Interviewer: The target is a ParB/Sulfiredoxin domain-containing protein, with this sequence: MTNVITISSQKFLDEEIVAEKIAAEDFTVFVSPSFEIDGEEYRLMLDGHHSFAAAKEAGVEPVIIEQDGTDNDTICLLNAGNIDDFLAVNRNDCDFYDISTGRDVW

The starting minibinder is: SREKIREIAEQREIIIERMVRRFRKEVRKIRRKHDPERSPEVISLMIKQFRKRVNEYNQQFDRRLERALREQ

Predicted complex (target, then binder):
């Protein structure tokens, strides 16, 4: 078992929402189940992008919660093995990037 | 201030335009797969997700505009 690469397709953040998350100590980040592409294991940040930024600014480790198909219906595509469709449906304001390095992954 | 309001409106346009461009690109990819039974289901889900994201961003920009107007 190797490290799971957490990726995102959202770079836009509202600075006041980040401040609200810091004040509330809300550092919870929601991720997809993991999936494999070319021998590497990934998971997609589905929600909590402001909480992730808040955790980074506060120097705190985020709390990672994995969602399932009842939380996010796009996960049904992933469960069916349709990784490309899952990614296409979840593309937001940018290309997919590794949240730890900031570099695009594919 | 009036300058802040213009900056917020300009930023909204840039981000929404980027999202539309990427959405159209992804729809084209799905249609190229030539799976008439599955493509409508995936495209429907893409539309749902796109509308949700645009609504969320517009709500965030509305809040920013409200704050900027109060500070005038």
């Amino acid at each position: 078992m190797t490290n799971v690469i957490t990726i995102s397709s959202q770079k836009f953040l509202d600075e006041e929402i980040v401040a609200e998350k810091i004040a509330a100590e809300d550092f919870t980040v929601f991720v997809s189940p993991s999936f494999e592409i070319d021998g590497e294991e990934y998971r997609l940040m589905l929600d909590g992008h402001h909480s992730f930024a808040a955790a980074k600014e506060a120097g705190v480790e985020p709390v990672i919660i994995e969602q399932d198909g009842t939380d996010n219906d796009t996960i049904c595509l992933l469960n069916a093995g349709n990784i490309d469709d899952f990614l296409a449906v979840n593309r937001n304001d940018c290309d997919f990037y590794d949240i730890s390095t900031g570099r695009d992954v594919w | 201030s009036r300058e802040k309001i213009r900056e917020i409106a300009e930023q909204r346009e840039i981000i929404i335009e980027r999202m539309v461009r990427r959405f159209r690109k992804e729809v084209r990819k799905i249609r190229r797969k030539h799976d008439p039974e599955r493509s409508p289901e995936v495209i429907s889900l893409m539309i749902k997700q796109f509308r949700k994201r645009v609504n969320e961003y517009n709500q965030q920009f509305d809040r920013r505009l409200e704050r900027a107007l109060r500070e005038q």

Designer: Every structure here is a prediction, and every binding outcome is inferred from those structures, not measured.

Interviewer: The first step makes R38S, L45A, Y57H and R64Y in the binder's second helix. What do the original residues touch?

Designer: On the target, R38 holds N82 and D85, L45 rests on L77, Y57 meets F12 and hydrogen-bonds to N92 and D93, and R64 lies against D14. The variant is predicted to bind far worse and has no reliable placement. Disturbing contacts all along the helix may be too much at once.

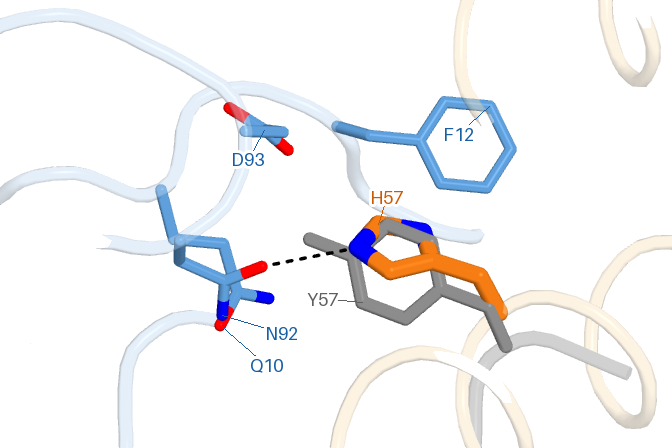
Y57H near target Q10, F12, N92 and D93, with the old side chain gray, the new one orange and target residues blue. Dashes in these pictures mark polar contacts in a single prediction; a bond that most other predictions lack is treated as absent in the text.

Interviewer: What about R22Q, L45E, Q60K and R64F?

Designer: R22, in the first helix, lies along target R91, D93 and C94 and pairs with D95. L45, Q60 and R64 touch target L77, I17 and D14. Computed binding goes down sharply, again without a trustworthy pose. Putting charges against leucine and isoleucine is a plausible cost.

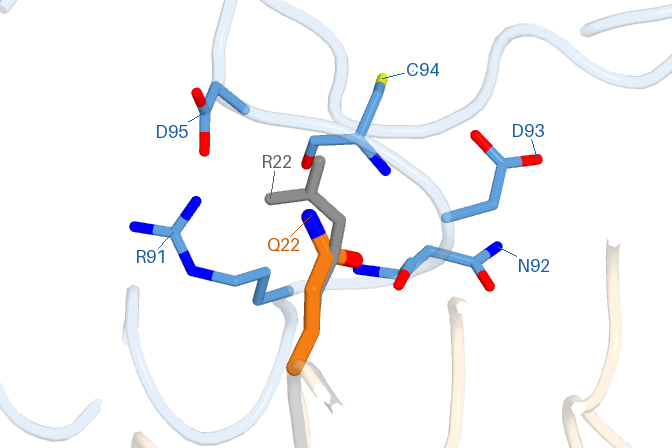
R22Q beside target R91 to D95, with the variant laid onto the earlier pose.

Interviewer: Next come V42A and F61L.

Designer: V42 sits against target D85, and F61 against target F12. The pair is predicted to impair binding greatly. A42 keeps its contact, but L61 only grazes F12, and binder Y57 loses its hydrogen bonds. F12 may need a broad ring beside it.

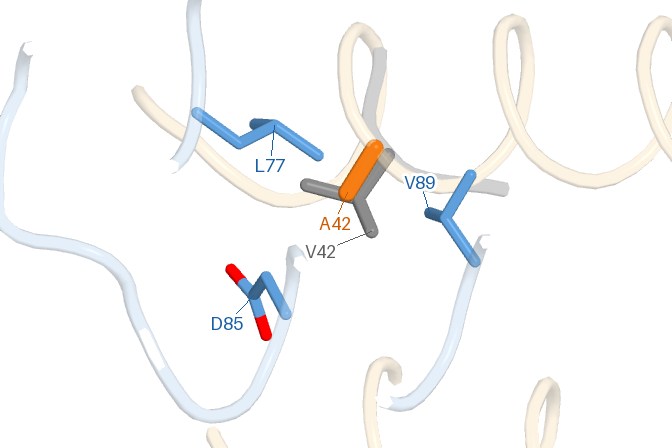
V42A with target L77, D85 and V89.

Interviewer: And R22M, E26R, Y57F and R64I?

Designer: E26 touches target A88 and forms a salt bridge with R91. R22 lies along the target's R91 loop, Y57 meets its F12, N92 and D93, and R64 its D14. The predicted effect is strongly negative, and the pose is uncertain. I suspect the charge reversal facing R91, though it isn't isolated.

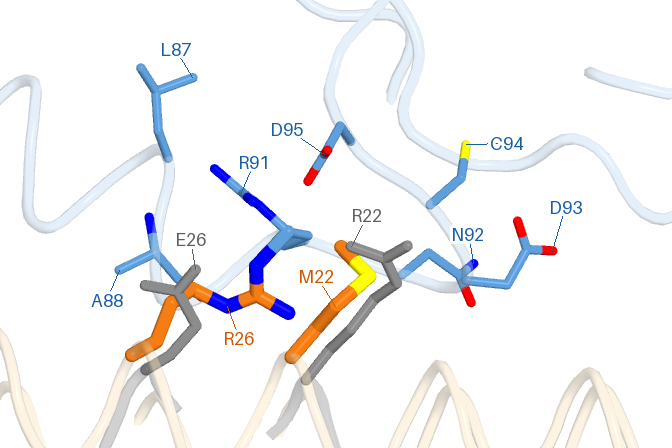
R22M and E26R near target A88 and R91 to D95.

Interviewer: How do F61Y and R64Y fare?

Designer: They replace partners of target F12 and D14, and are predicted to bind much worse. Y64 still reaches D14, but Y61 has no stable contact, and binder Y57's hydrogen bonds disappear. The hydroxyl at 61 may fit poorly in a nonpolar spot.

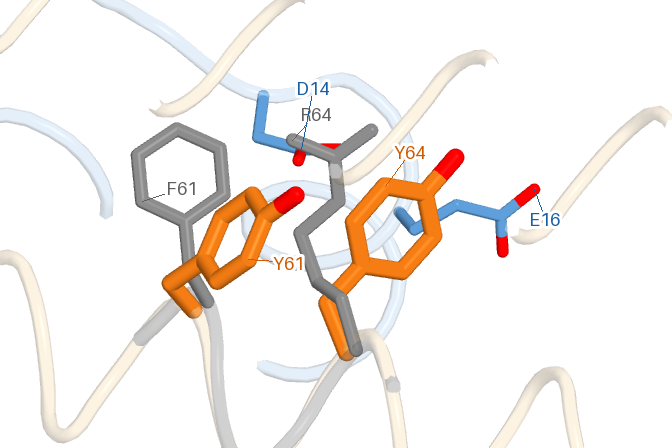
R64Y and F61Y near target D14 and E16, with the old binder laid onto the new pose.

Interviewer: Then R18K, R38H, L45F and Q49R?

Designer: R18 brushes target D93, R38 holds N82 and D85, L45 touches L77, and Q49 touches T74. Computed binding goes down. H38 trades its salt bridge for a hydrogen bond to D85 and leaves N82. F45 adds target C76 and V89, and R49 bonds to N90, so extra contacts alone don't explain the result.

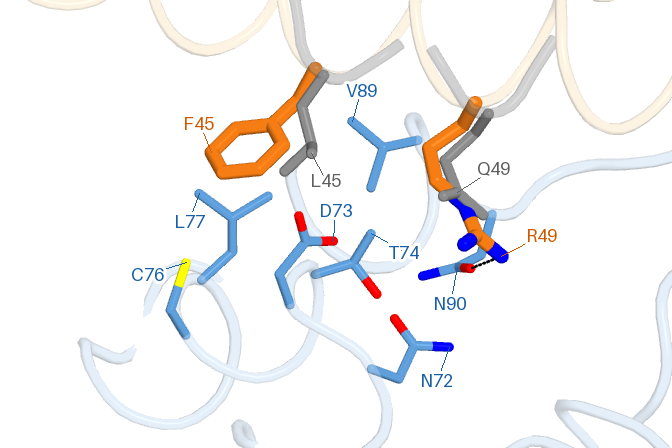
L45F and Q49R among target T74, C76, L77, V89 and N90.

Interviewer: What happens with R18Y and R53K?

Designer: R18 only skims target D93, while R53 touches N92 and bonds to the backbone of V89 and R91. This step is predicted to improve binding, and it becomes the working design. Y18 lies on target D93 and C94 and hydrogen-bonds to D95. K53 keeps N92 and bonds to Q10 instead. The ring probably covers the loop better, although binder R22 loses its salt bridge to D95.

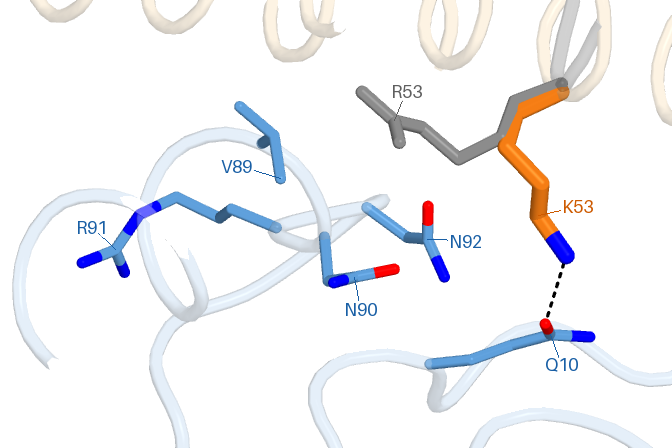
R53K with target Q10 and V89 to N92.

Interviewer: On that design, what do M19K and H34D do?

Designer: M19 rests on target D93, and H34, in the loop between the helices, hydrogen-bonds to target D85. The predicted effect is negative. K19 shifts to target N92, and D34 loses contact, plausibly repelled by D85.

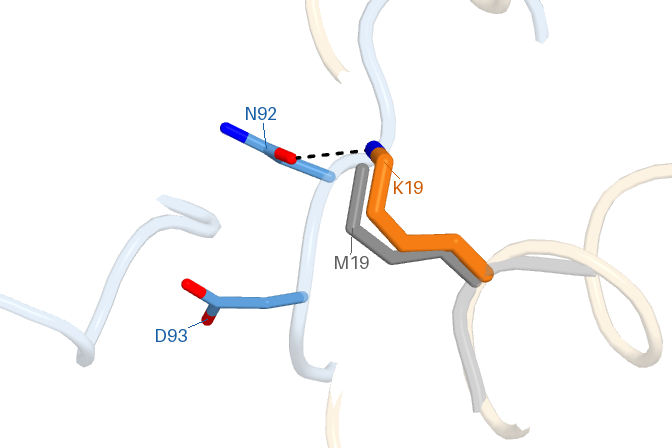
M19K beside target N92 and D93.

Interviewer: The next step pairs Y57F with R64M.

Designer: Y57 now touches target Q10, F12 and D93, with a hydrogen bond to D93, and R64 touches F12 and D14. Computed binding goes up, and both mutations join the working design. The same neighbors remain, minus that bond, so less polar side chains may suit the area around F12. Y57F also appeared in a variant with poor predicted binding, which shows how little a group reveals about each member.

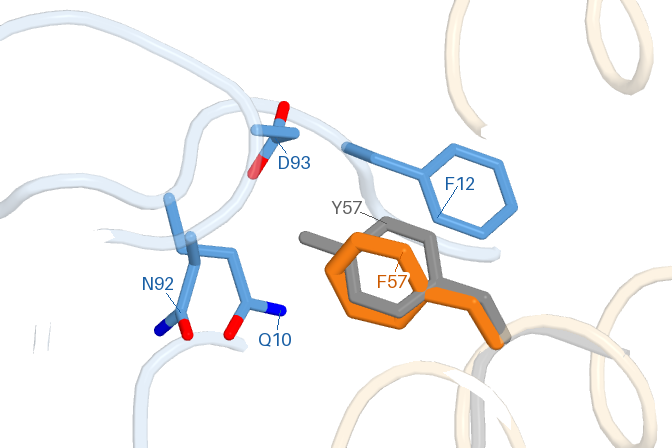
Y57F with target Q10, F12, N92 and D93.

Interviewer: What of R38L and F61W?

Designer: By now R38 only brushes target N82 and D85, while F61 still meets F12. The variant is predicted to bind worse. L38 makes no lasting contact, W61 hardly reaches F12, and binder K53 and F57 both lose target Q10. The larger ring may unsettle its neighbors.

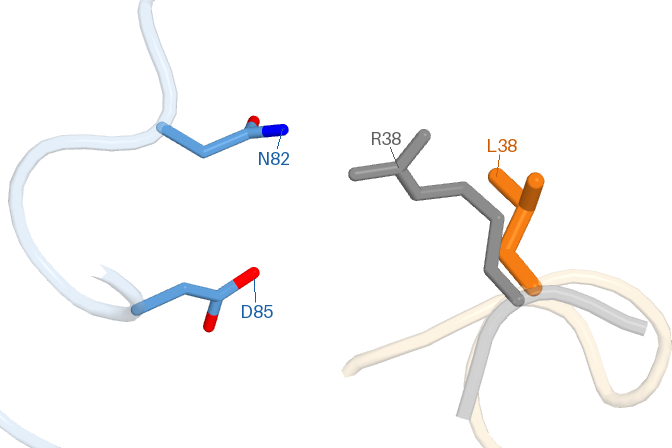
R38L near target N82 and D85.

Interviewer: Take R22V, R38N, Q60N and R63A.

Designer: R22 lies against the like-charged target R91, and Q60 against F12 and I17. R38 grazes target N82 and D85, and R63 grazes D14 and I17. These mutations are predicted to impair binding. V22 keeps R91, but N60 loses I17, and N38 and A63 fall out of contact. The shorter side chains probably lack reach.

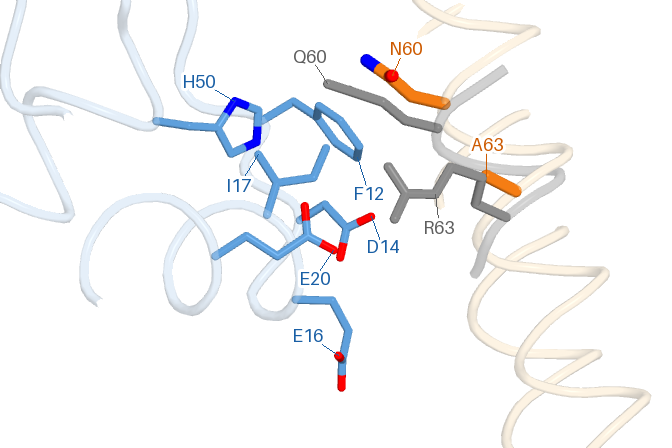
Q60N and R63A near target F12, D14, I17 and E20.

Interviewer: And E26K with K53M?

Designer: E26 pairs with target R91, and K53 bonds to target Q10. Computed binding goes down a long way. K26 gains a backbone bond to A88 but puts positive charge beside R91, while M53 lies along target N90 to N92 without the Q10 bond. Either the repulsion or the lost bond could be responsible.

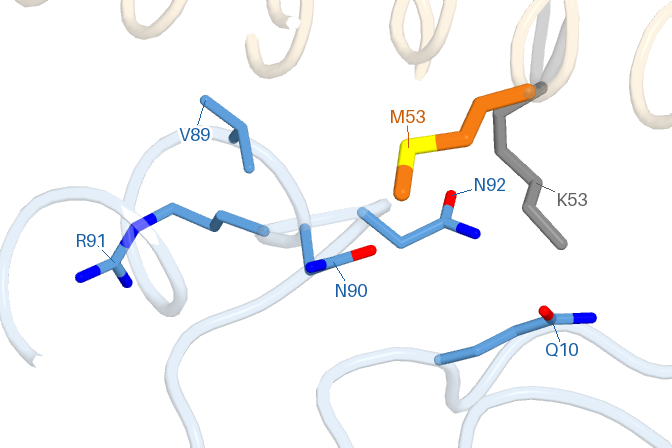
K53M with target Q10 and V89 to N92.

Interviewer: Now L45M, K48V, F57Y and F61Y.

Designer: L45 touches target L77, K48 forms a salt bridge with D73, F57 meets Q10, F12 and D93, and F61 meets F12. The predicted effect is negative. M45 adds target T74 and Y57 regains its D93 bond, but V48 loses D73, and binder 53 and 57 leave Q10. Y61 keeps F12 this time. The lost contacts seem to outweigh the gains.

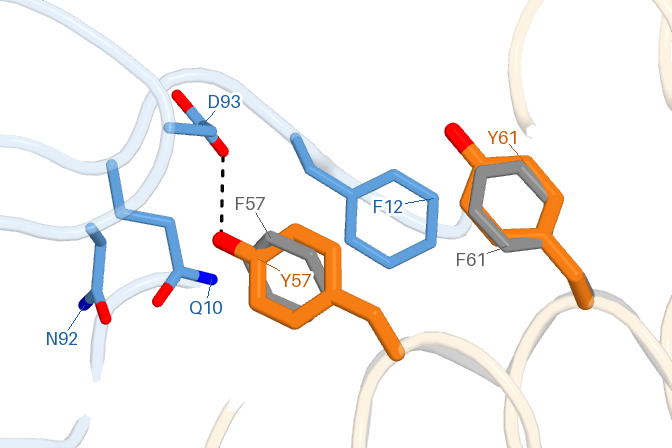
F57Y and F61Y with target Q10, F12, N92 and D93.

Interviewer: How about M19Y, H34Y, F57L and F61I?

Designer: M19 touches target D93, H34 bonds to D85, and the phenylalanines share F12. This variant is predicted to bind far worse. Y19 moves to target N92, L57 keeps only F12, and Y34 and I61 lose steady contact. Aliphatic side chains probably cover less of this patch than the rings do.

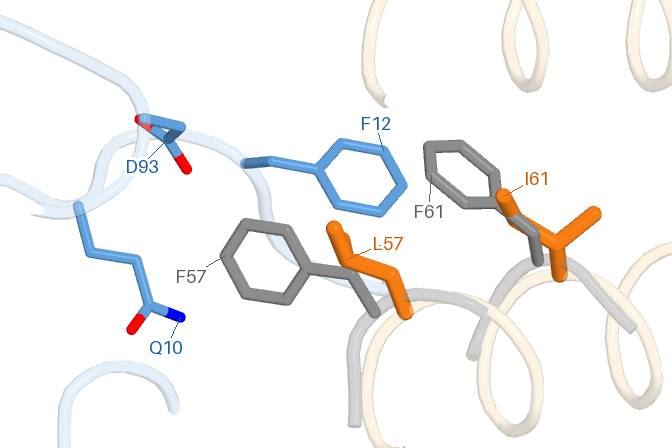
F57L and F61I around target Q10, F12 and D93.

Interviewer: What follows from Y18H and F57V?

Designer: Y18 covers target D93 and C94 and bonds to D95, and F57 spans Q10, F12 and D93. The predicted effect is large and negative. H18 scarcely meets D93, V57 no longer holds the target, and binder K53 loses Q10. Both replacements appear too small.

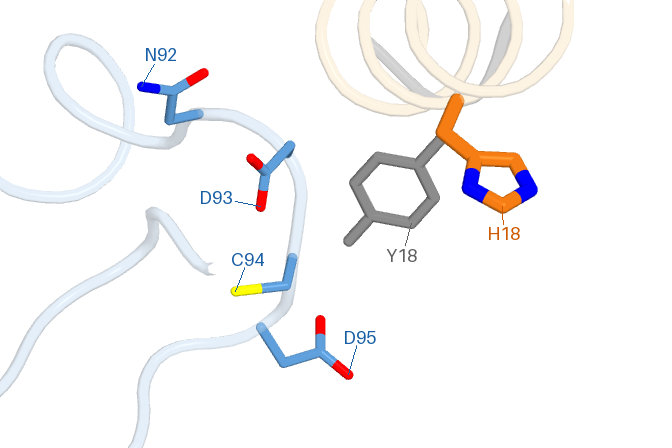
Y18H beside target N92 to D95.

Interviewer: Consider R22I, P40A, M46I and Q60I.

Designer: R22 sits by target R91, M46 touches A88 and V89, and Q60 touches F12 and I17. P40 has no regular target contact. The variant is predicted to bind better and becomes the working design. I22 meets R91 and D93 without the like charge, I46 keeps V89, and I60 spans F12, D14 and I17. A40 stays out of contact, and binder Y18 loses C94 and D95. Nonpolar packing may help, but removing the charge at 22 is no guarantee, since the earlier variants doing so were predicted to bind worse.

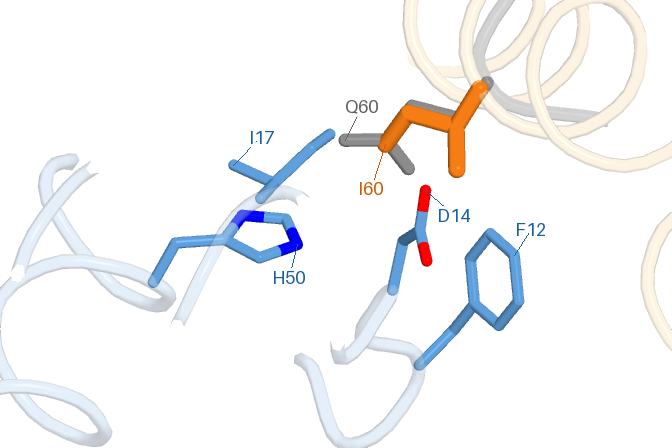
Q60I with target F12, D14, I17 and H50.

Interviewer: What do V42I and R63Y change?

Designer: V42 rests on target D85, while R63 touches I17 and forms a salt bridge with E20. Computed binding stays about level, so the working design stands. I42 keeps D85, and Y63 keeps I17 and hydrogen-bonds to E20, so the replacements seem to do similar jobs.

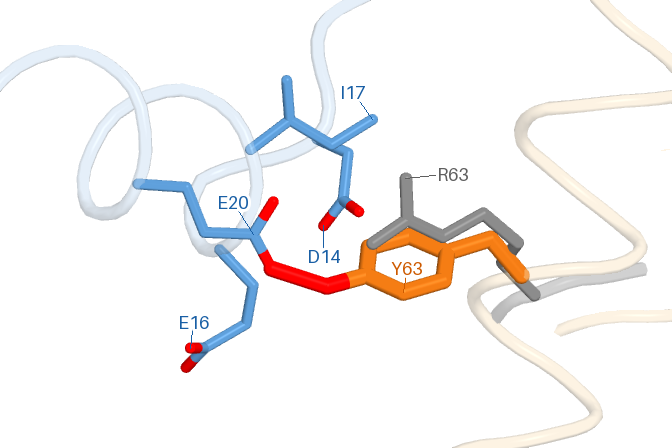
R63Y near target D14, E16, I17 and E20.

Interviewer: And Q11E, E26Q, I30V and K33A, in the first helix?

Designer: Q11 grazes target F12, and I30 grazes D85 and A88. E26 and K33 form salt bridges with target R91 and D85. The predicted effect is neutral, and the mutations aren't kept. E11 and V30 remain marginal, Q26 hydrogen-bonds to R91, and A33 loses D85. Neither salt bridge appears essential here.

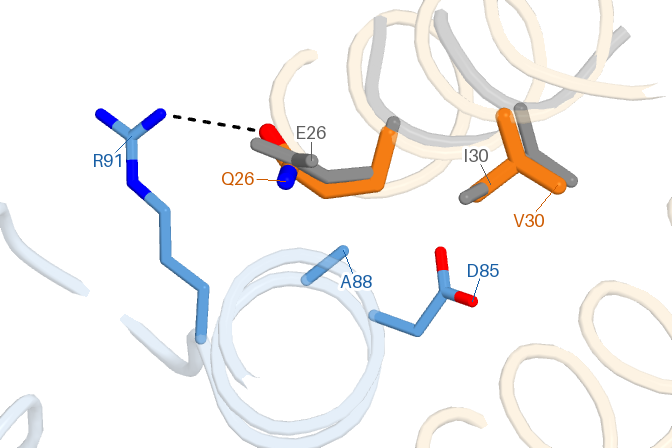
E26Q and I30V with target D85, A88 and R91.

Interviewer: What about I15L and I16L?

Designer: Binder I15 touches target F12, and binder I16 has no steady partner on the target. Computed binding is essentially unchanged, so neither is carried forward. L15 keeps F12 and adds D93, while L16 stays clear, as suits such conservative swaps.

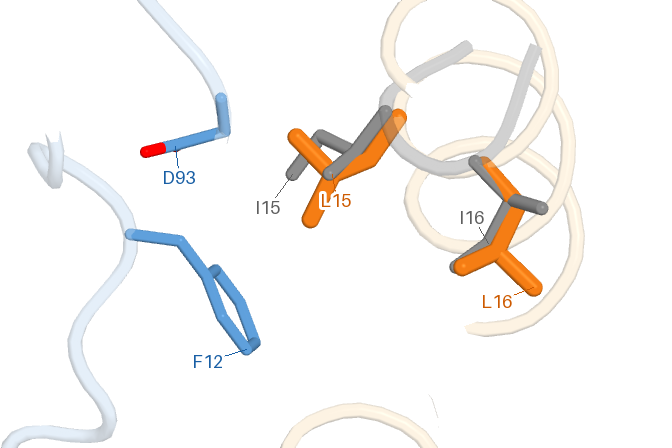
I15L and I16L with target F12 and D93.

Interviewer: Which design comes out best overall?

Designer: The one carrying R18Y, R22I, P40A, M46I, R53K, Y57F, Q60I and R64M. It is predicted to bind far better than the start, with a confidently modelled interface. Its sequence is: SREKIREIAEQREIIIEYMVRIFRKEVRKIRRKHDPERSAEVISLIIKQFRKKVNEFNQIFDRMLERALREQ

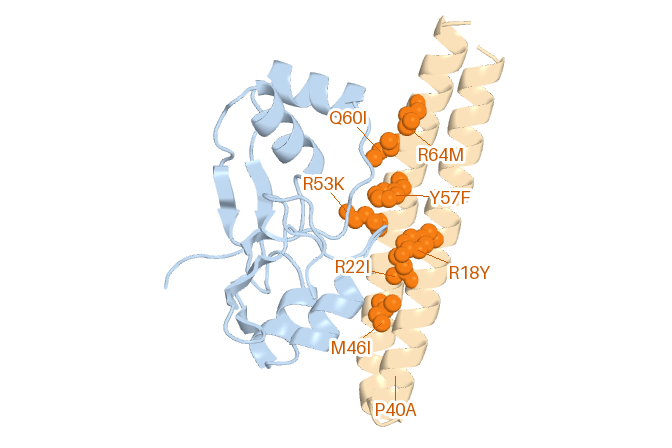
The final complex, with the target pale blue, the binder pale orange and side chains that differ from the start as orange spheres.

Interviewer: So what does this target want from a binder?

Designer: The predictions favor a nonpolar cluster around target F12: phenylalanines at binder 57 and 61, isoleucine at 60, methionine at 64, and isoleucine or leucine at 15. Against the target's R91 to D93 loop, they favor tyrosine at 18, methionine at 19 and isoleucine at 22, with lysine at 53 reaching target Q10. Binder L45 and I46 cover target L77 and V89.

Polar partners complete the interface. Binder 26 takes glutamate or glutamine opposite target R91, H34 and R38 face target D85, K48 faces target D73, and arginine or tyrosine at 63 meets target E20.

The predictions disfavor positive charge at 26, an acid at 34, smaller side chains at 18 or 57, and every replacement tried for F61. Since mutations always came in groups, these preferences are inferences, and no single mutation has a demonstrated effect of its own.